The target is a lipocalin-like domain-containing protein from Dysgonomonas.

Target sequence: MKHLSCVLLVVLVISCSSDNENEPEYIDNSLLWGSWYRKDTSVDSTVYIFKTDLCTSEYWETWPTTSKVDSYSWTYKLTKDNIILNDKHERPYKLAGNKLSVFENKSTWIEYTKVE

Starting nanobody sequence, numbered sequentially along the chain: QVQLVESGGGLVQPGGSLRLSCAASRSTISNASVGWYRQAPGKERESVASHYRDGSLKYADSVKGRFTISRDNAKNTVYLQMNSLKPEDTAVYYCTTISQDDPYRSWGQGTQVTVSS

Structure prediction before any mutation:
């Protein structure tokens, strides 16, 4: 049920024309599933791994040898325009072929490449 | 989003010492992995030292035995003690964090270290 005008709904049955929804429209997220890679510096990289409802960030270093040095996991949901982490952190995104671009740090687009 | 501010950079002679500080605000670093990176003009940014959230430490080979990373969680501050400085250590030094509470890697604005020969 709705929304700030519940009393008006009783009086005006036709008030169902109101589209005041607080929930985002979540969409199927299967296009994100898999691993996405970016080289952050000459010696470290980030891998995002999207599963059905969990996103894991892995941080990798190549000095002296390649190893995973940290990782974090977050629930996620997908809307038309955003990836939503832990139900509160919205990230605008774009998918094009094997490229995922995410708007990070509230200032810049970061591009990741699908891992084959 | 955590905010990071580096300080303690400056001009120093070869063989000298500096202590860099990175004051964090708007979020705690107690559950974060923290580190120091540096970037010299015309070069890629490189890792210098890391203090991971599990307590483990890592140093670039070029700084082992000369640099020490530490943190004071009560002061929400990360430190880099730099001893036996060389001209090759000349760079902008950046503090960085990652944590469960911040889904983004965070960077400070950097502090200049110049080791003049």
């Amino acid at each position: 049920m709705k929304h700030l005008s519940c009393v008006l709904l009783v009086v005006l049955v036709i008030s169902c024309s109101s589209d005041n929804e607080n929930e985002p429209e979540y969409i199927d997220n299967s296009l994100l599933w898999g691993s996405w890679y970016r080289k952050d510096t000459s010696v470290d990289s980030t891998v995002y791994i999207f599963k059905t409802d969990l996103c894991t960030s892995e941080y990798w270093e190549t000095w002296p040898t390649t190893s995973k040095v940290d990782s974090y996991s977050w629930t996620y949901k997908l809307t038309k325009d955003n990836i939503i982490l832990n139900d509160k952190h919205e990230r605008p995104y774009k998918l094009a072929g094997n490229k995922l671009s995410v708007f990070e740090n509230k200032s810049t687009w970061i591009e990741y490449t699908k891992v084959e | 989003q955590v905010q990071l501010v580096e300080s303690g950079g400056g001009l120093v002679q070869p063989g000298g010492s500096l202590r860099l500080s990175c004051a964090a605000s708007r979020s705690t670093i107690s559950n974060a992995s923290v580190g120091w990176y540096r970037q010299a003009p015309g070069k890629e940014r490189e890792s210098v030292a890391s203090h991971y959230r599990d307590g483990s430490l890592k140093y670039a080979d070029s700084v082992k035995g000369r640099f020490t990373i530490s943190r004071d969680n009560a002061k929400n501050t990360v430190y880099l003690q730099m001893n036996s400085l060389k001209p090759e250590d000349t760079a902008v030094y950046y503090c960085t964090t990652i944590s469960q509470d911040d889904p983004y890697r965070s960077w400070g604005q950097g502090t200049q270290v110049t080791v003049s020969s």

Every structure described here, and every gain, loss or tie in binding, is computed rather than measured.

Round 1 makes the substitutions I98P, D102E and Y104F, and with them in place the nanobody is predicted to bind worse. In the starting design, binder I98 rests against target Y59 and Y72 and forms a backbone hydrogen bond to Y72. Binder Y104 lies against target R91 and E104, while binder D102 only grazes target W74. The variant has no reliable modelled pose, so the loss cannot be traced to one change. The starting sequence remains the working design.

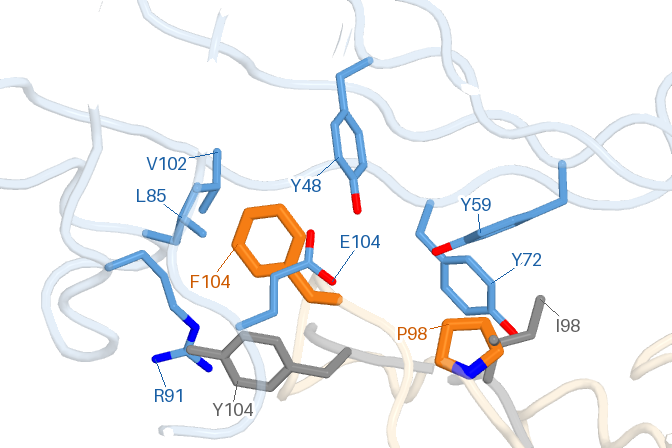
Y104F and I98P near target Y59, Y72, R91 and E104, with old side chains gray, new ones orange and target residues blue. Dashes in these pictures mark polar contacts in a single prediction; some don't hold up in repeat predictions, and the text doesn't count them.

Round 2 combines S33T, I98P, Q100P and D102Y, a set that is computed to be neutral for binding. T33 keeps the hydrogen bond to target D70. P98 keeps the backbone bond to target Y72 but no longer packs against it. P100 adds a backbone bond to target W74, and Y102 bonds through its backbone to target Y59 while taking over the contact with target R91 from binder Y104. Gains and losses appear to cancel, and nothing is carried forward.

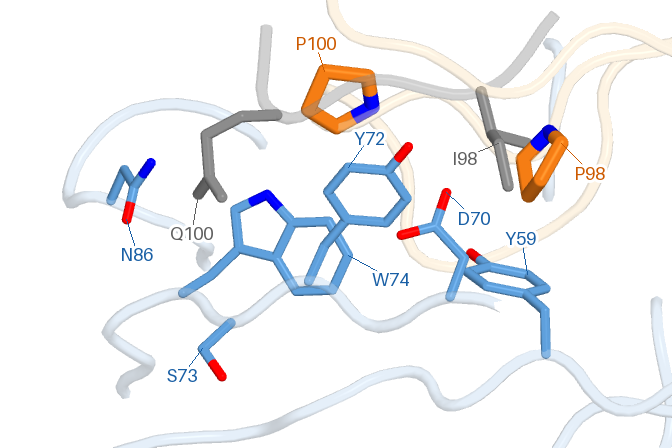
I98P and Q100P beside target Y59, Y72 and W74.

Adding S30R, Y52R, L57I and K58R in round 3 is expected to leave binding about the same. The salt bridge to target E61 passes from binder position 58 to R52, where tyrosine had offered a hydrogen bond. R58 still touches target W63 but loses the bond to its backbone, and binder positions 30 and 57 make no lasting contact. The acid keeps a positive partner, which may explain the tie. The working design stands.

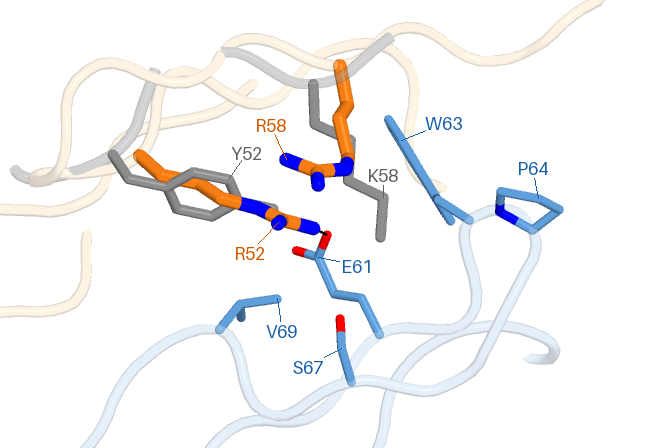
K58R and Y52R with target E61, W63 and V69.

Round 4 brings Y52R, Y59G, S99D and R105S, and predicted affinity worsens greatly. Binder Y52 had engaged target E61 and V69, whereas the other three residues only brushed the target. No dependable pose emerges. Since Y52R was tolerated in round 3, suspicion falls on the other substitutions or on the combination, and all are dropped.

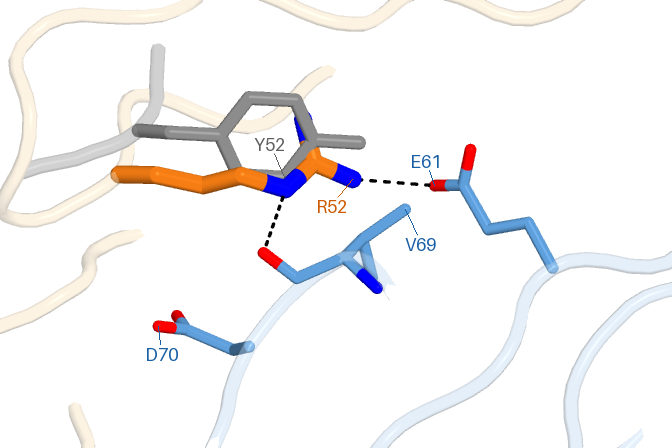
Y52R next to target E61, V69 and D70.

With D54S, S56T, K58R and Y104F in round 5, computed binding moves in neither direction. Lacking the hydroxyl, F104 keeps its contacts with target R91 and E104 and also reaches target Y48, L85 and V102, a largely nonpolar patch suited to a phenyl ring. R58 retains the salt bridge to target E61 but leaves W63, and binder positions 54 and 56 have no stable partner. The broader packing brings no net gain, and the set is not kept.

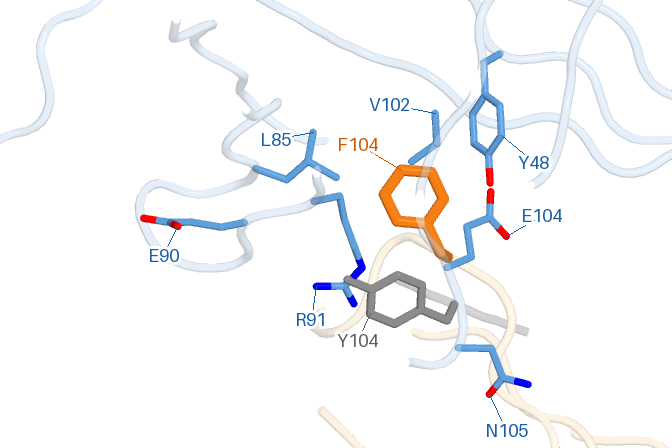
Y104F among target Y48, L85, R91, V102 and E104.

Round 6 tests Y59R alone, and the predicted verdict is weaker binding. The binder's tyrosine only skims target W63, and the variant cannot be placed with confidence, so contacts do not explain the loss. The tyrosine may help support the binder's own CDR2 loop. It stays in the working design.

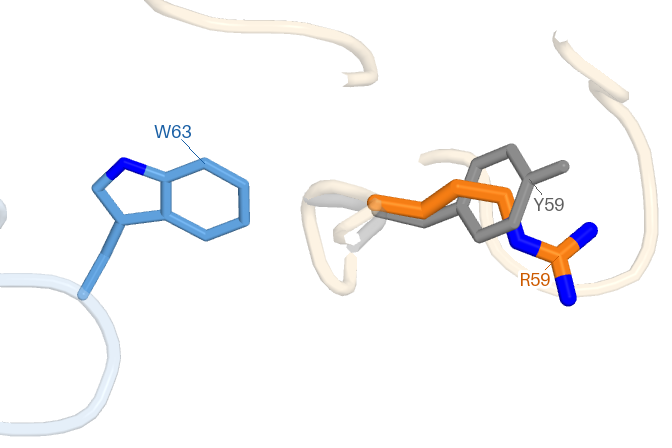
Y59R laid onto the earlier design's pose, near target W63.

Carrying K58S, I98M and Q100E in round 7, the nanobody is modelled to bind worse. Serine cannot reproduce the lysine's salt bridge to target E61, and the other substitutions alter residues that leaned on target Y72. Either could matter, but no trustworthy pose is available to separate them. None is retained.

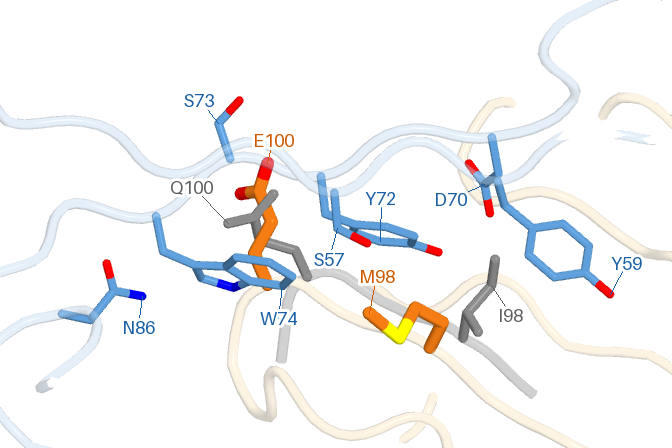
I98M and Q100E with target Y59, Y72 and W74.

In round 8, K58R, Y104F and R105N together help predicted binding. R58 lies along target E61 and forms a salt bridge with it, F104 again reaches target Y48, L85 and V102, and binder N105 sits at the fringe. Elsewhere, binder S33 gains a hydrogen bond to target Y72, and binder Q1 and W107 meet target K106 and E104, respectively. Binder Y37 lets go of target D44, and binder Q100 stops packing against target Y72. The tie in round 5 suggests that R105N contributes, although that round also changed other positions. All three substitutions enter the working design.

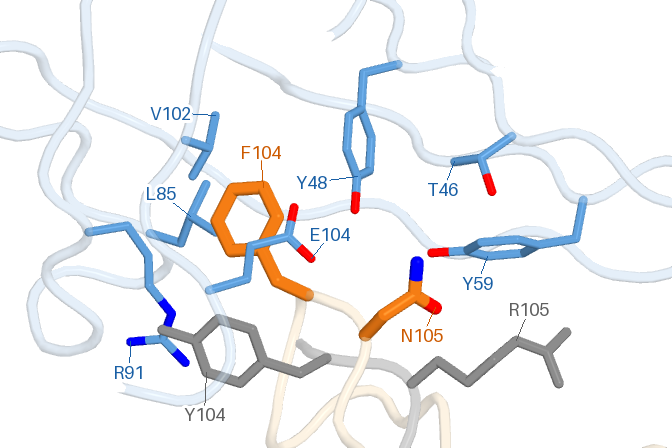
Y104F and R105N near target T46, Y48, L85, V102 and E104.

Adding R58N, I98L and S106N in round 9 is expected to make binding much weaker. Asparagine removes the charge that paired with target E61, and leucine reshapes the side chain that fitted against target Y59 and Y72. Binder S106 had only a glancing contact with target N105. Without a credible pose these remain possible causes, and the set is discarded.

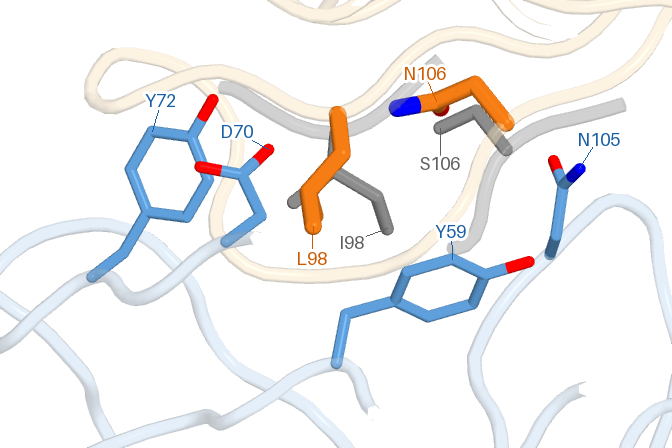
I98L and S106N with target Y59, Y72 and N105.

Round 10 introduces Y52H, I98Y and P103W, and computed affinity is roughly maintained. H52 preserves the hydrogen bond to target E61. Y98 bonds to target S57 in place of the backbone bond to Y72. W103 keeps the proline's contacts with target W74 and L85, leaves H89, and extends to Y48, F50 and C55. However, binder S33, R53 and D101 lose hydrogen bonds to target Y72, S71 and H89. The surface seems to accommodate larger rings without rewarding them, and the working design is unchanged.

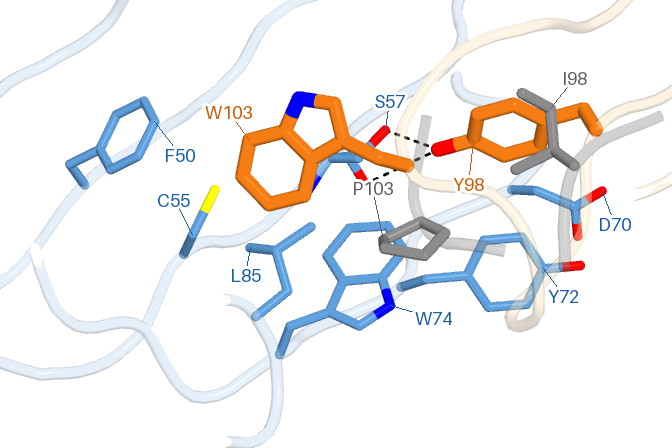
P103W and I98Y among target F50, S57, Y72, W74 and L85.

With S33D alone in round 11, predicted binding turns sharply downward. Serine had hydrogen-bonded to target D70 and Y72. Aspartate still engages Y72 but puts a negative charge beside D70. The pose shifts, and binder I98, Q1 and W107 lose their contacts with target Y59, K106 and E104. Repulsion that this particular interface cannot absorb is a plausible cause. The substitution is not adopted in this round.

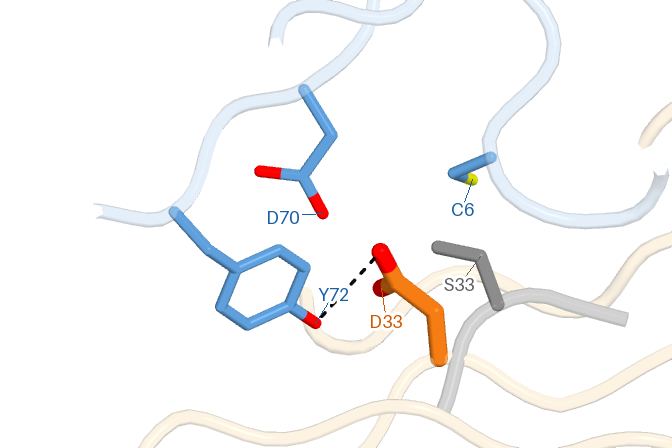
S33D beside target D70 and Y72.

Round 12 combines S33D with Y52L, S56T and D102E, and the computed verdict is improved binding. D33 still lies near target D70 and bonds to Y72. L52 gives up the hydrogen bond to target E61 but keeps a nonpolar contact with V69, which binder R58 now touches too. Binder R53 gains a hydrogen bond to target Y72, and binder F104 reaches target C55. T56 has no stable contact, and E102 remains peripheral. The cost of D33 thus appears to depend on its surroundings. The smaller leucine may let the interface settle, but no variant isolates it. All four join the working design.

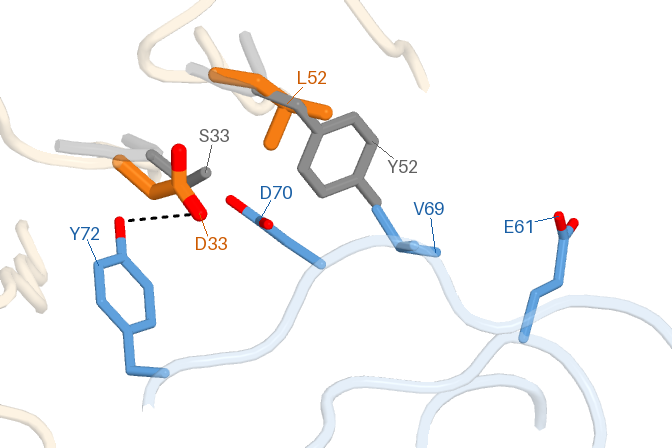
S33D and Y52L with target E61, V69, D70 and Y72.

With N31S, R58Y and N105K in place in round 13, the nanobody is predicted to bind far worse. Binder N31 and N105 were marginal contacts, whereas R58 paired with target E61 and rested on V69. Losing that salt bridge is a reasonable suspect, as in rounds 7 and 9, though the variant yields no reliable pose. The substitutions are dropped.

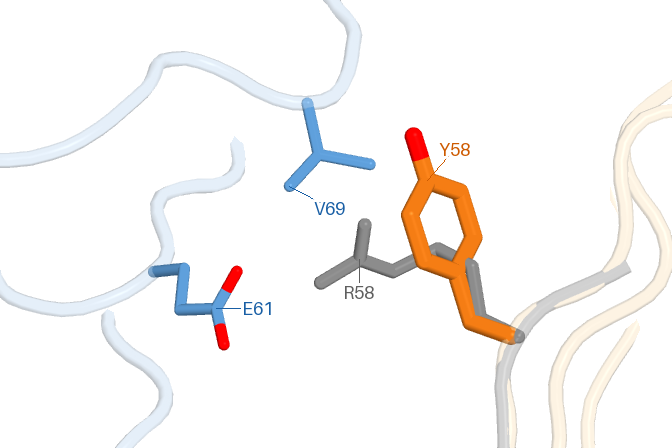
R58Y laid onto the earlier design's pose, near target E61 and V69.

In round 14, D101E is modelled as neutral for binding. Both acids hydrogen-bond to target H89 through their own backbone, so an extra methylene in the side chain probably matters little. The working design keeps D101.

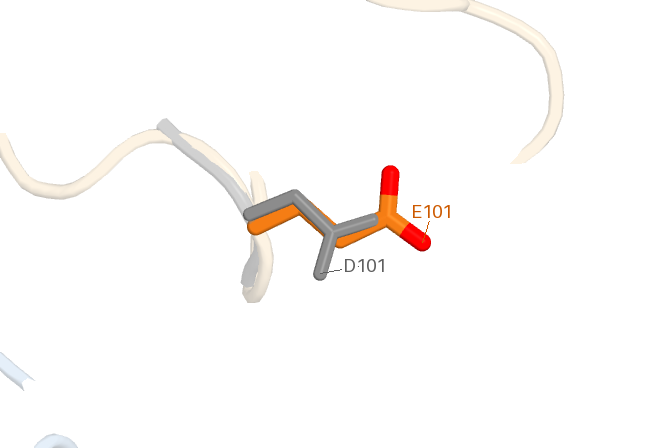
D101E, with no target residue close enough to be drawn.

Adding R53Y, P103L, F104Y and N105Y in round 15 is expected to weaken binding severely. Binder R53 had formed a salt bridge with target D70 and hydrogen bonds with S71 and Y72. Binder P103 and F104 had nestled against the patch around target W74 and L85, with binder N105 at the edge. The set alters charged and nonpolar contacts at once, and no convincing pose shows which matters more. It is not carried forward.

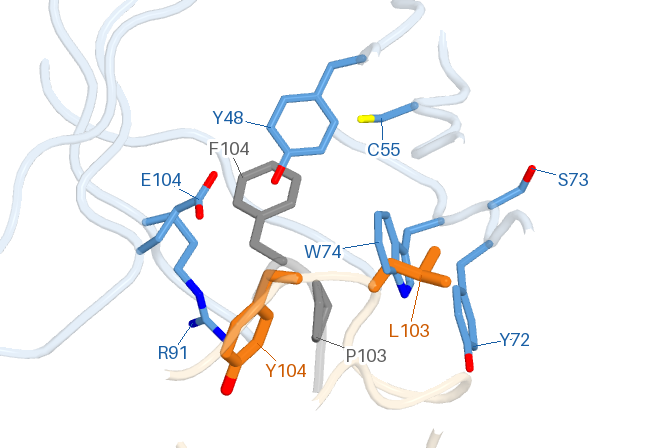
F104Y and P103L laid onto the earlier design's pose, among target Y48, C55, W74 and R91.

Round 16 makes only S99Y, and predicted affinity falls steeply. The serine had scarcely touched target Y72 and W74, so its contacts offer little explanation, and the variant has no settled pose. A bulky ring may crowd the interface or distort the binder's CDR3 loop. Serine stays.

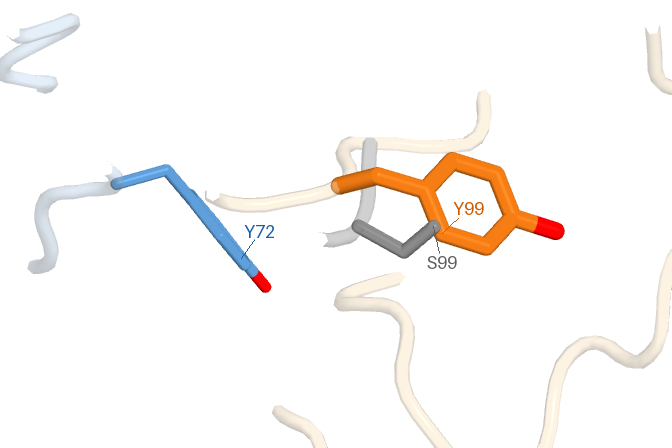
S99Y laid onto the earlier design's pose, beside target Y72.

With D54T in round 17, computed binding moves upward. Neither residue holds a steady contact with the target, so the effect appears indirect. Binder framework residues Y37 and S47 gain hydrogen bonds to target D40, and binder R45 no longer sits near the like charge of target R38. Binder R53 loses its hydrogen bond to target Y72, and binder F104 leaves target C55. The contacts do not show how threonine brings this about, and D54S, which also removes the charge, was part of a tie in round 5. D54T enters the working design.

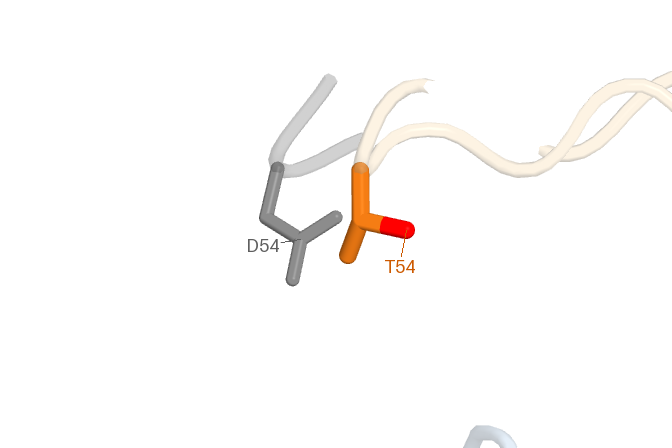
D54T, with no target residue near enough to appear.

Round 18 tests L52V, P103V and S106L, and the predicted verdict is much weaker binding. Binder L52 had touched target V69, binder P103 had fitted against target W74, L85 and H89, and binder S106 had met target N105. Valine shortens the reach at position 52 and removes the proline's backbone constraint at 103, but with no dependable pose the cause is unresolved. The set is discarded.

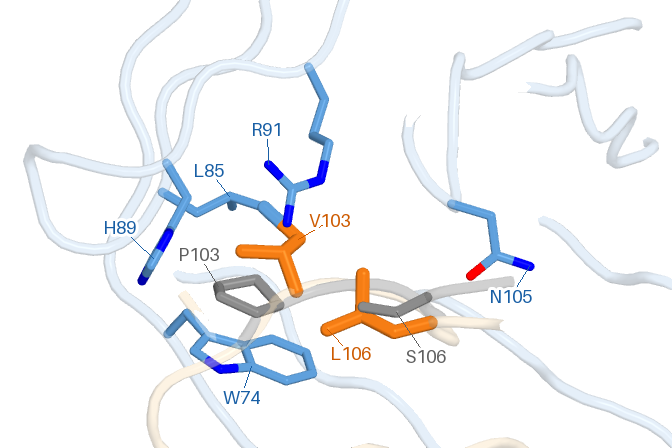
P103V and S106L with target W74, L85, H89 and N105.

The best design overall is the one from round 17, carrying S33D, Y52L, D54T, S56T, K58R, D102E, Y104F and R105N. It is predicted to bind far better than the start, with moderate confidence in the modelled interface.

Final sequence: QVQLVESGGGLVQPGGSLRLSCAASRSTISNADVGWYRQAPGKERESVASHLRTGTLRYADSVKGRFTISRDNAKNTVYLQMNSLKPEDTAVYYCTTISQDEPFNSWGQGTQVTVSS

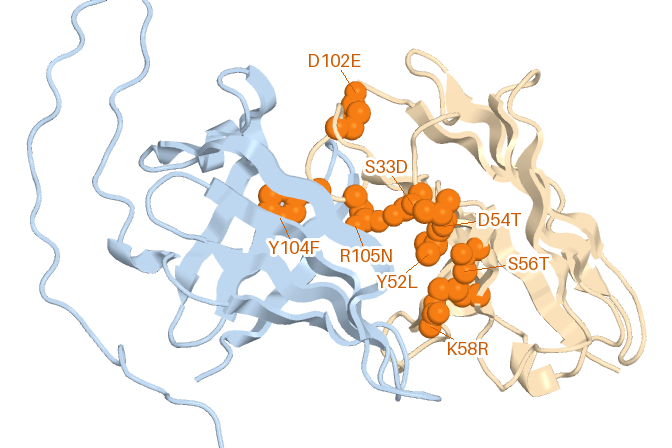
The whole final complex, with the target pale blue, the binder pale orange and side chains that differ from the start as orange spheres.

The predictions favor a binder that meets this target's acids with positive side chains: R53 against target D70, and R58 against target E61 and D44. They also favor nonpolar packing, with L52 on target V69, I98 on target Y72 and W74, and P103 and F104 across the patch formed by target Y48, W74, L85 and V102. Larger rings at binder positions 98 and 103 are tolerated in one combination, without gain. Backbone hydrogen bonds from CDR3 and framework contacts with target D40 complete the interface, and threonine is preferred to aspartate at binder position 54.

The predictions argue against tyrosine at binder position 99, arginine at binder position 59, and D33 without the substitutions that accompany it in round 12. Every set that removes the positive charge at binder position 53 or 58, or puts leucine or valine at 103, also lowers predicted binding, although none of those changes is tested alone.